Editing an antibody Fv against a DUF695 protein from Rathayibacter

The surface covered by the binder was a patch of helices, adjoining loops and the C-terminal tail on a DUF695 domain-containing protein from Rathayibacter. All structures and binding changes here came from a model's predictions for each variant, and none was measured.

Target: MSETFLEIHVPLTREPGAPEQADDDEYLFPWIDEIETLLAELEGPVEEYDSGEEWANADGEPEYLFFVTGGTEAELAAVARSVALLPSVPTGVYATMNDSAGETGEGAPVDIGL

Starting Fv: VH: QVQLQQSGAELVRPGTSVKISCKASGYGNVVYPIGWVKQRPGHGLEWIGDILSFFGAANYNEKFKGKATLTADTSSSTAYMQLSSLTSEDSAVYFCATWEFGEMYWGQGTTLTVSS VL: DIQMTQSSSSFSVSLGDRTTITCKASEDIDKYLAWFQQKPGNAPRLLISGASTLQTGVPSRFSGSGSGKDYTLSITSLQTEDVATYYCQQKYDKIRTFGGGTKLEIK

In silico complex, binder last:
């Protein structure tokens, strides 16, 4: 009896020459705030599950995660694909299906057509 | 079983504009991200861009910025591509395509002929 | 942009033979590569994604391989319905690019 949701994983890829010690993610990764706003404005059936967070994958590479729920699995995958296709979003986006009992990053892969 | 149905062939004069439509139908009749591809005879395939209807945004190949404008009407499940300032180099077959859960679906193609 | 090169523009092959089509990227694309089949008058058909993943409904005589910059589509036991032009496409970059295509013809 757990809630299911899709984790959208976006690599935190720094631009060459960017300030290494910037504390404002909006400066380095303007897509974080952009995606949060777009997901908050969805009119259903897909909706934001929880606010996004930083995470490190199994190889230790940093990622930012977004969480969506509702709708069909196809609709969730389509929202994730739309995120991946935004002009400001870096290459390497992938998605996993997880639930509230699972550990972040241990979800099952979902093909989003990239 | 998504189906994409494109508008018919166009014969137009240089310097004009044309708008090609791509209507999605079938289960899940949501306008997913729709990609557009150009094919000139003997020149293979070129990706033009994607319309991201969930977000009201588009992603373009740099070569087509200023030439192509991608839009969508979610109420009719229809994506549109407008091509402006037409020249003979715009004569081609244009395809729309989408992806849904392990499968890729293509429109039938729209032939555009730009003739002086 | 990432340039995709298919070195052969056409092959003539006998029915039942094995053939391979190659595709080279200008930079490492980490297996973000698709293969498409297109017959005259038709839209392209996705055959292989992720360099080696065969799509549903595609005959098992098709296979893909490769890594880094170098990728290959193989067709064993060529059939008449395999006469087509084959394109690779990189999906590593958001500016997606296709190879120039390789046309298979029957001797």
């Amino acid at each position: 009896m757990s809630e299911t949701f899709l984790e959208i994983h976006v690599p935190l890829t720094r631009e060459p020459g960017a300030p290494e010690q910037a504390d404002d993610d909006e400066y380095l990764f303007p897509w974080i705030d952009e995606i949060e706003t777009l997901l908050a404005e969805l009119e259903g059936p897909v909706e934001e599950y929880d606010s996004g967070e930083e995470w490190a994958n199994a190889d230790g590479e940093p990622e930012y995660l977004f969480f969506v729920t509702g709708g069909t699995e196809a609709e969730l995958a389509a929202v994730a694909r739309s995120v991946a296709l935004l002009p400001s979003v870096p290459t390497g986006v992938y998605a996993t299906m997880n639930d509230s009992a699972g550990e972040t990053g241990e979800g099952a892969p979902v093909d989003i057509g990239l | 079983q998504v189906q994409l149905q494109q508008s018919g062939a166009e014969l137009v004069r240089p310097g004009t504009s044309v708008k090609i439509s791509c209507k999605a139908s079938g289960y899940g009749n949501v306008v997913y991200p729709i990609g557009w591809v150009k094919q000139r005879p003997g020149h293979g395939l070129e990706w033009i861009g994607d319309i991201l209807s969930f977000f009201g945004a588009a992603n373009y190949n740099e070569k087509f910025k200023g030439k192509a404008t991608l839009t969508a009407d979610t109420s009719s499940s229809t994506a549109y591509m407008q091509l402006s300032s037409l020249t003979s180099e715009d004569s081609a077959v244009y395809f729309c395509a989408t992806w849904e859960f392990g499968e890729m679906y293509w429109g039938q193609g729209t032939t555009l002929t730009v003739s002086s | 942009d990432i340039q995709m090169t298919q070195s052969s523009s056409s092959f003539s092959v006998s029915l039942g033979d094995r053939t391979t089509i190659t595709c080279k990227a200008s930079e490492d694309i980490d297996k973000y590569l698709a293969w498409f089949q297109q017959k005259p008058g038709n839209a392209p058909r996705l055959l292989i994604s992720g360099a080696s993943t065969l799509q549903t409904g595609v005959p098992s005589r098709f296979s893909g391989s490769g890594s880094g910059k170098d990728y290959t589509l193989s067709i064993t036991s060529l059939q008449t319905e395999d006469v087509a032009t084959y394109y690779c496409q990189q999906k590593y970059d958001k500016i997606r690019t296709f190879g120039g295509g390789t046309k298979l013809e029957i001797k």

H: and L: mark the binder's heavy and light chains, each numbered sequentially, and residues without a prefix are the target's. Each variant was built on and compared with the working design, the best one so far.

1. In H:F55→S/L:Y32→W/L:Y92→F, the old H:F55 in CDR-H2 had rested on L38, L39, S82, V83 and L86. L:Y32 had grazed G92, and L:Y92 had packed against T91 and made a backbone hydrogen bond to it. The predicted verdict on binding was unfavorable. The tryptophan reached L114, but the serine kept only L38, and L:F92 let go of T91. H:F54 moved toward the vacated hydrophobic patch, apparently without making up the loss.

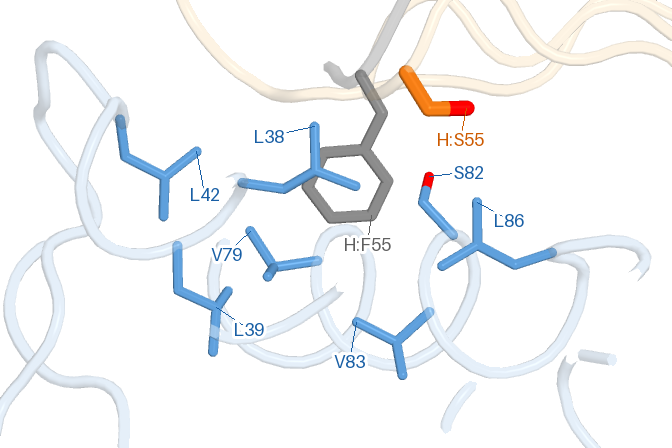
H:F55→S beside L38, L39, V83 and L86, with the old side chain gray, the new one orange and target residues blue. Dashes in these pictures mark polar contacts in a single prediction; the text follows the consensus of the predictions, so the two can differ.

2. H:G28→T/L:K91→T changed a CDR-H1 glycine with no steady contact and a CDR-L3 lysine that brushed G113 and L114. The model estimated that binding was greatly diminished. It could not place the Fv with confidence, which such faint original contacts did not explain.

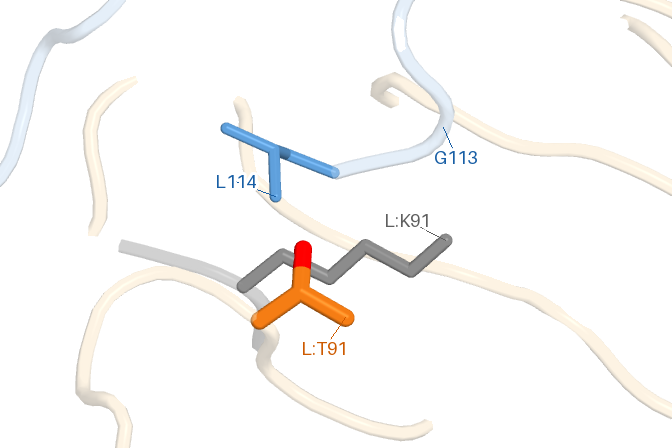
L:K91→T near G113 and L114.

3. H:F55→D/H:N59→S/L:Y92→L replaced the ring on the L38 patch, an asparagine hydrogen-bonded to the L85 backbone, and the tyrosine on T91. The predicted outcome was a large loss, with no reliable pose. Burying a carboxylate among leucines was probably costly, though the other edits may have contributed.

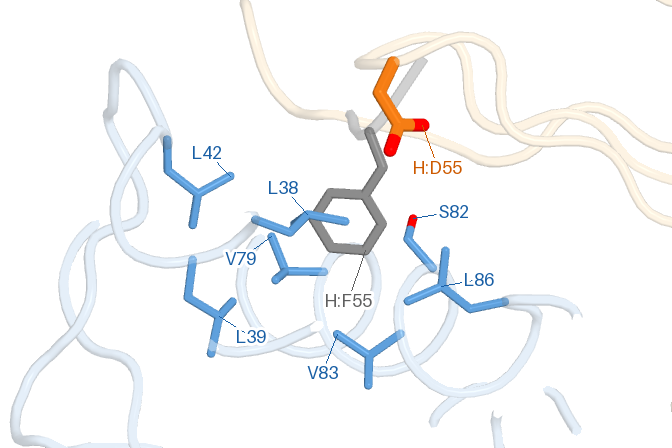
H:F55→D beside L38, L39, V83 and L86.

4. H:P33→W/H:A57→K/L:Y92→K altered a CDR-H1 proline lying against R81 and S82, an alanine just touching L86, and the T91 partner. Predicted binding went far down, and no dependable complex emerged. Tryptophan may have been too bulky so close to the helix, but either lysine could also have interfered.

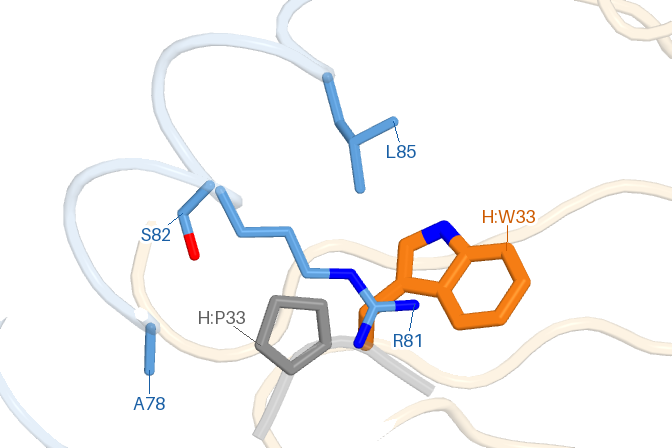
H:P33→W near A78, R81, S82 and L85.

5. H:D50→L/H:A58→L involved CDR-H2 residues that lightly touched L85 and P87, respectively. Its predicted binding was judged far worse, and its placement was uncertain. The old contacts offered little explanation, though the leucines may have disturbed the loop's own packing.

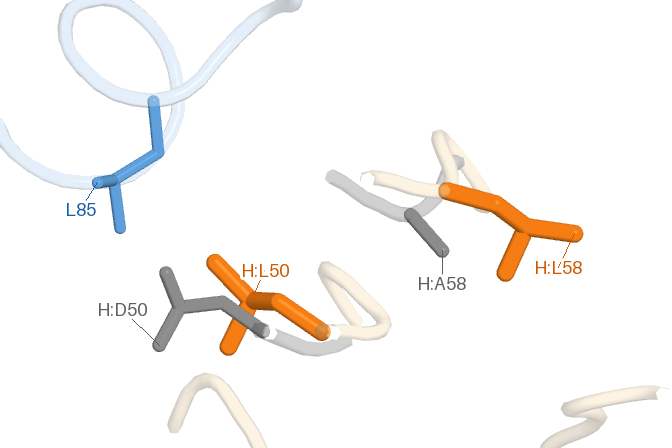
H:D50→L and H:A58→L near L85.

6. H:G28→T/H:S53→A/L:K91→T repeated variant 2 with an added edit at a CDR-H2 serine that had no steady target contact. The model expected improved binding, and this became the working design. H:T28 brushed E75, L:T91 brushed L114, and L:Y32 settled against L114. Only H:S53→A separated this result from variant 2, yet the alanine made no steady contact either. It may have helped indirectly by shaping the loop that carried H:F54 and H:F55.

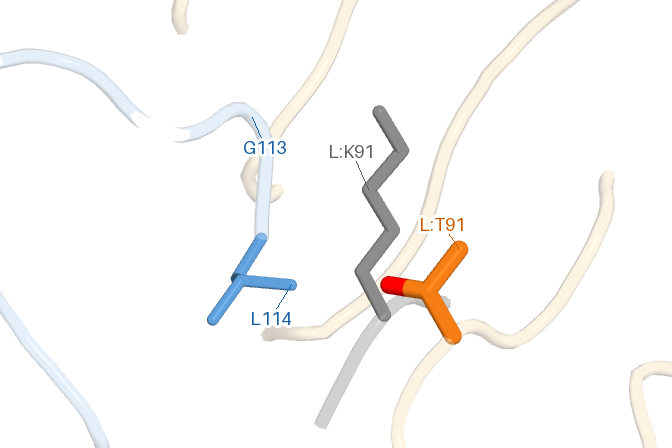
L:K91→T beside G113 and L114.

7. H:V30→N/H:L52→F/L:R96→Q replaced a valine on E75, a leucine on L85 and L86, and an arginine close to the like-charged R81. The computed verdict was strongly unfavorable. The asparagine lost E75, and the glutamine only grazed R81 and L85. H:F52 added S82 and P87, but the pose shifted, drawing H:P33 off R81 and H:F55 off S82. The larger ring may have displaced its neighbours.

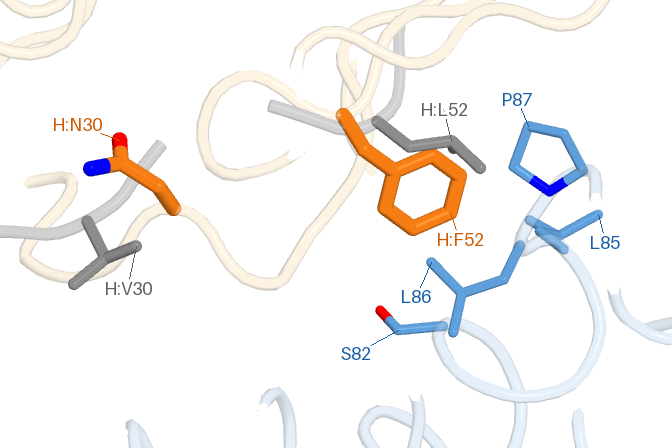
H:L52→F and H:V30→N with S82, L85, L86 and P87, the old binder laid onto the new pose.

8. In H:P33→Y/H:F55→Y/H:G102→S, the proline had lain on R81, S82 and L85, the phenylalanine had covered the L38 patch, and the CDR-H3 glycine had skimmed D111. The model estimated sharply reduced binding and found no convincing pose. Crowding at H:33 or a buried hydroxyl at H:55 was plausible, but neither was isolated.

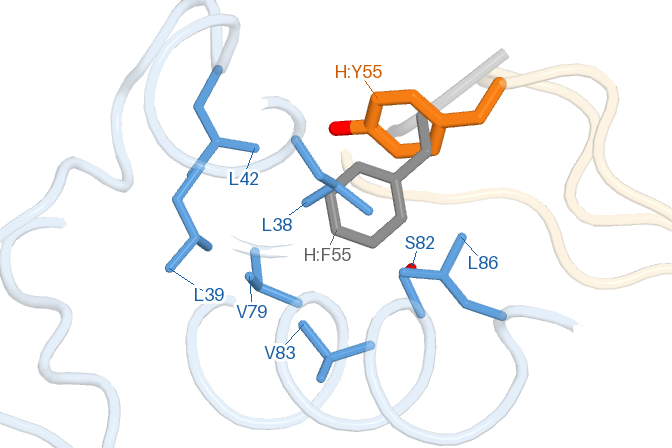
H:F55→Y beside L38, L39, V83 and L86.

9. H:F55→V/H:W99→N removed both the ring on the L38 patch and a CDR-H3 tryptophan spanning R81, D111, I112 and G113. The modelled outcome was a large loss. The pose moved, with valine reaching only L38 and L86, and asparagine only R81. The smaller side chains probably covered too little surface.

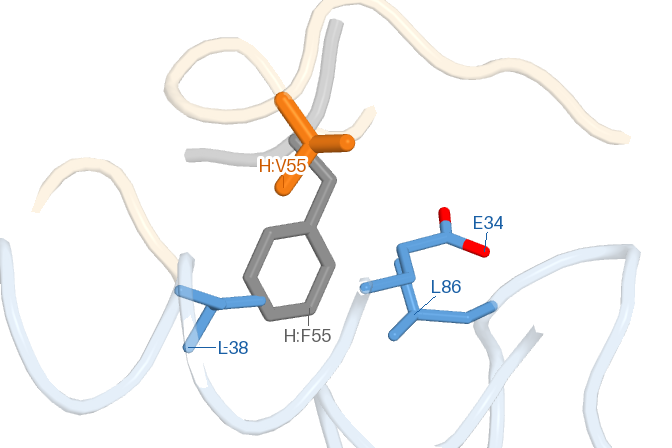
H:F55→V with E34, L38 and L86, the old binder laid onto the new pose.

10. H:N29→G/H:F54→T changed an asparagine grazing P45 and E75 and a phenylalanine packed on L42, A78 and V79. Predicted binding stayed about level, and the working design was kept. The glycine made no steady contact and the threonine merely brushed L42, suggesting that this ring was dispensable, at least alongside H:G29.

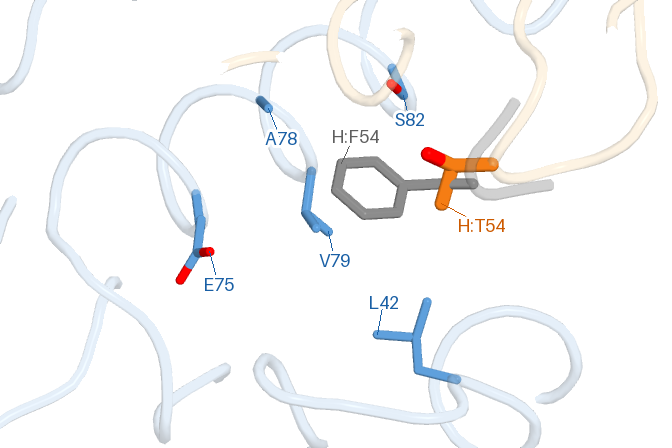
H:F54→T near L42, A78 and V79.

11. H:W99→E/L:Y92→Q replaced the tryptophan bridging R81 and the tail, and the tyrosine on T91. Its binding was judged far worse by the model. The glutamate formed a salt bridge with R81 but lost the tail, while the glutamine scarcely reached T91. An ion pair seemed a poor exchange for the packing of both rings.

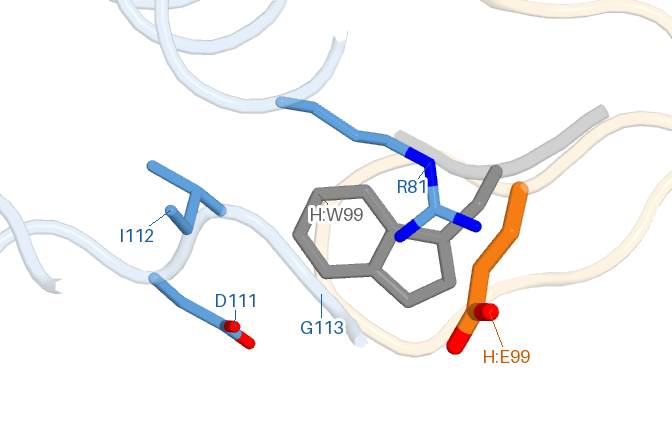
H:W99→E near R81, D111, I112 and G113.

12. H:F54→H/H:G102→S revisited the ring on L42, A78 and V79 and the glycine next to D111. Much weaker binding was expected. The histidine only grazed E41, the serine had no steady partner, and a shifted pose pulled H:F55 off S82 and V83 and H:W99 off R81. Since variant 10 had tolerated losing the ring, histidine itself or a stiffened CDR-H3 was the likelier cause.

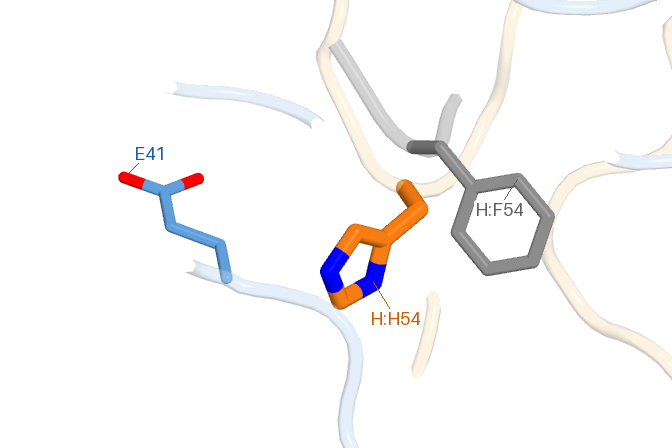
H:F54→H near E41, the old binder laid onto the new pose.

13. H:V31→L/H:F101→D changed a CDR-H1 valine with no steady contact and a CDR-H3 phenylalanine resting on E73 and A74. The predicted verdict was favorable, making this the working design. Neither new residue held a steady contact. H:Y32 gained E75 and H:F55 gained L42, while packing on R81, L85 and L114 thinned. The Fv may have settled better on the helices, but neither edit could be credited alone.

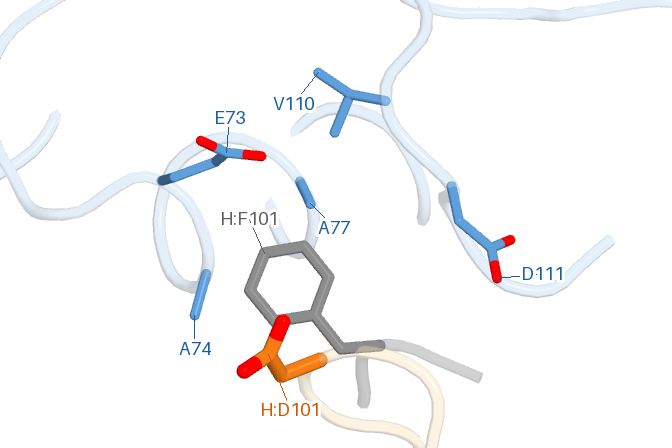
H:F101→D near E73, A74, A77 and D111.

14. H:P33→K/H:A58→T/L:Y92→K replaced the proline, now on S82 and L85, an alanine grazing P87, and the tyrosine on T91. The model estimated a steep drop in binding and gave no trustworthy pose. As with tryptophan and tyrosine, H:33 may have lacked room, although variant 4 had also carried L:Y92→K.

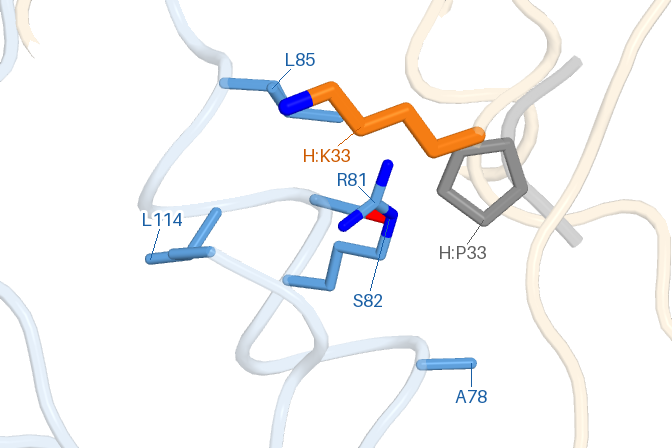
H:P33→K near R81, S82 and L85, the variant laid onto the earlier design's pose.

15. In H:T28→I/H:Y32→R, the threonine had by now been hydrogen-bonded to E75, and the tyrosine had packed on E75 and A78. The predicted outcome was a loss. Isoleucine made no steady contact, arginine kept only A78, and H:V30 left P45 and E75. The combined release of E75 probably mattered, and the new positive charge formed no salt bridge to compensate.

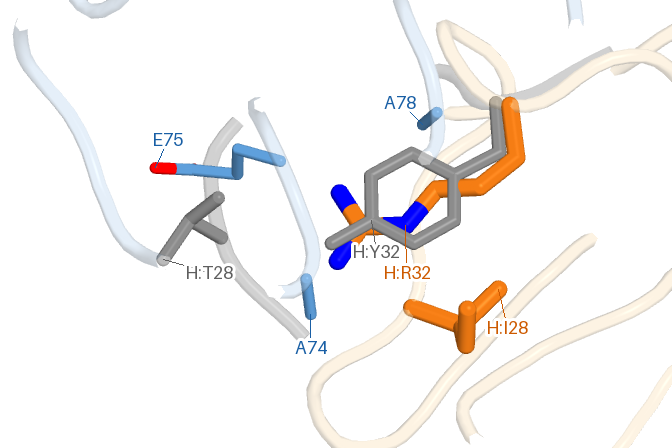
H:Y32→R and H:T28→I near A74, E75 and A78.

16. H:L52→Y/H:F54→W/L:T91→S enlarged the residues on L85 and L86 and on L42, A78 and V79, and trimmed one that brushed L114. Computed binding fell heavily, leaving the pose unresolved. Overfilling the space around CDR-H2 would fit both this result and variant 7.

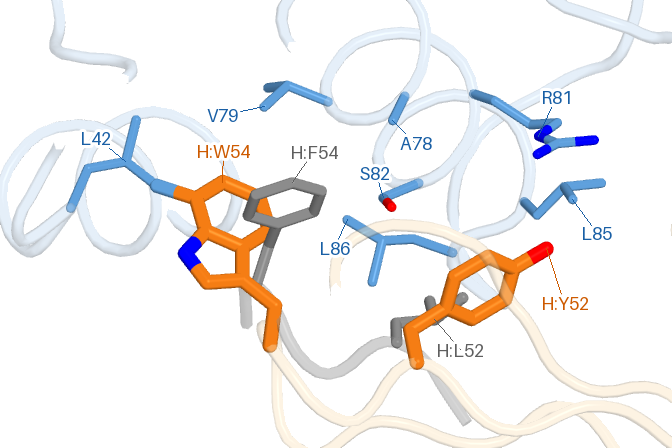
H:F54→W and H:L52→Y near L42, V79, L85 and L86.

17. H:V30→G/L:R96→V removed the valine on P45 and E75 and the arginine near R81. Its predicted binding was judged roughly equivalent, so the working design stayed. Neither replacement held a target contact. Both positions may have mattered little, or relief of charge repulsion may have offset the lost packing.

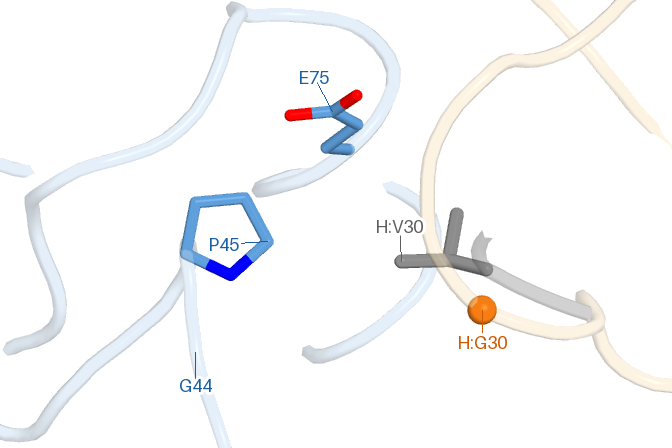
H:V30→G near G44, P45 and E75.

18. H:W99→R/H:E100→Y changed the tryptophan across R81 and the tail, and a glutamate barely reaching A74. The model expected greatly diminished binding. The arginine made a salt bridge with D111 and a backbone hydrogen bond to R81, and it kept G113 but lost I112. The tyrosine packed on A74, while H:V30 left P45 and E75. Again, polar bonds seemed unable to replace the broad tryptophan ring.

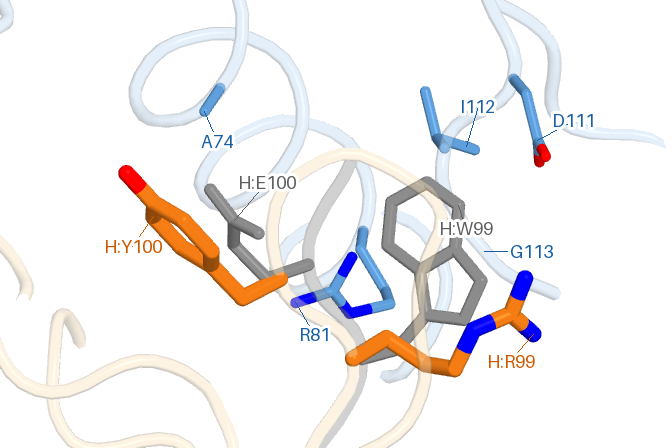
H:W99→R and H:E100→Y near A74, R81, D111 and G113.

The best design overall was variant 13, carrying H:G28→T/H:V31→L/H:S53→A/H:F101→D/L:K91→T. Its interface was confidently modelled, and its predicted binding was far better than the starting Fv's.

Final Fv: VH: QVQLQQSGAELVRPGTSVKISCKASGYTNVLYPIGWVKQRPGHGLEWIGDILAFFGAANYNEKFKGKATLTADTSSSTAYMQLSSLTSEDSAVYFCATWEDGEMYWGQGTTLTVSS VL: DIQMTQSSSSFSVSLGDRTTITCKASEDIDKYLAWFQQKPGNAPRLLISGASTLQTGVPSRFSGSGSGKDYTLSITSLQTEDVATYYCQQTYDKIRTFGGGTKLEIK

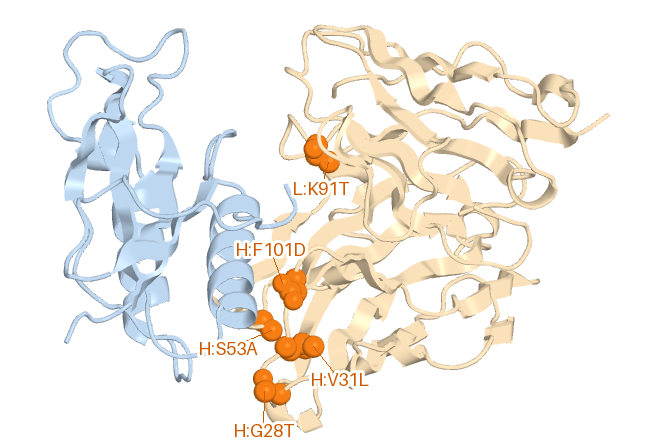
The final complex, target pale blue and binder pale orange, with side chains that differ from the start as orange spheres.

The predictions favored phenylalanine at H:55 on the hydrophobic patch of L38, L39, L42, V83 and L86, tryptophan at H:99 across R81 and the tail, and tyrosine at L:92 on T91. Beside these they favored a compact proline at H:33 and leucine at H:52 against L85. Every variant replacing any of these fared worse, though always with other edits present. At the margins, the favored design held E75 with H:T28 and H:Y32, and hydrogen-bonded to the backbones of L85 and P87 through H:N59 and L:K94. Alanine was preferred at H:53, at least alongside H:T28 and L:T91, and the pairing of H:L31 with H:D101 helped without direct contact.

Smaller residues were tolerated in the pairs H:N29→G/H:F54→T and H:V30→G/L:R96→V. The predictions argued against adding bulk at H:33 or H:52, putting small or polar side chains at H:55, giving up glycine at H:102, and trading the H:99 ring for a salt bridge.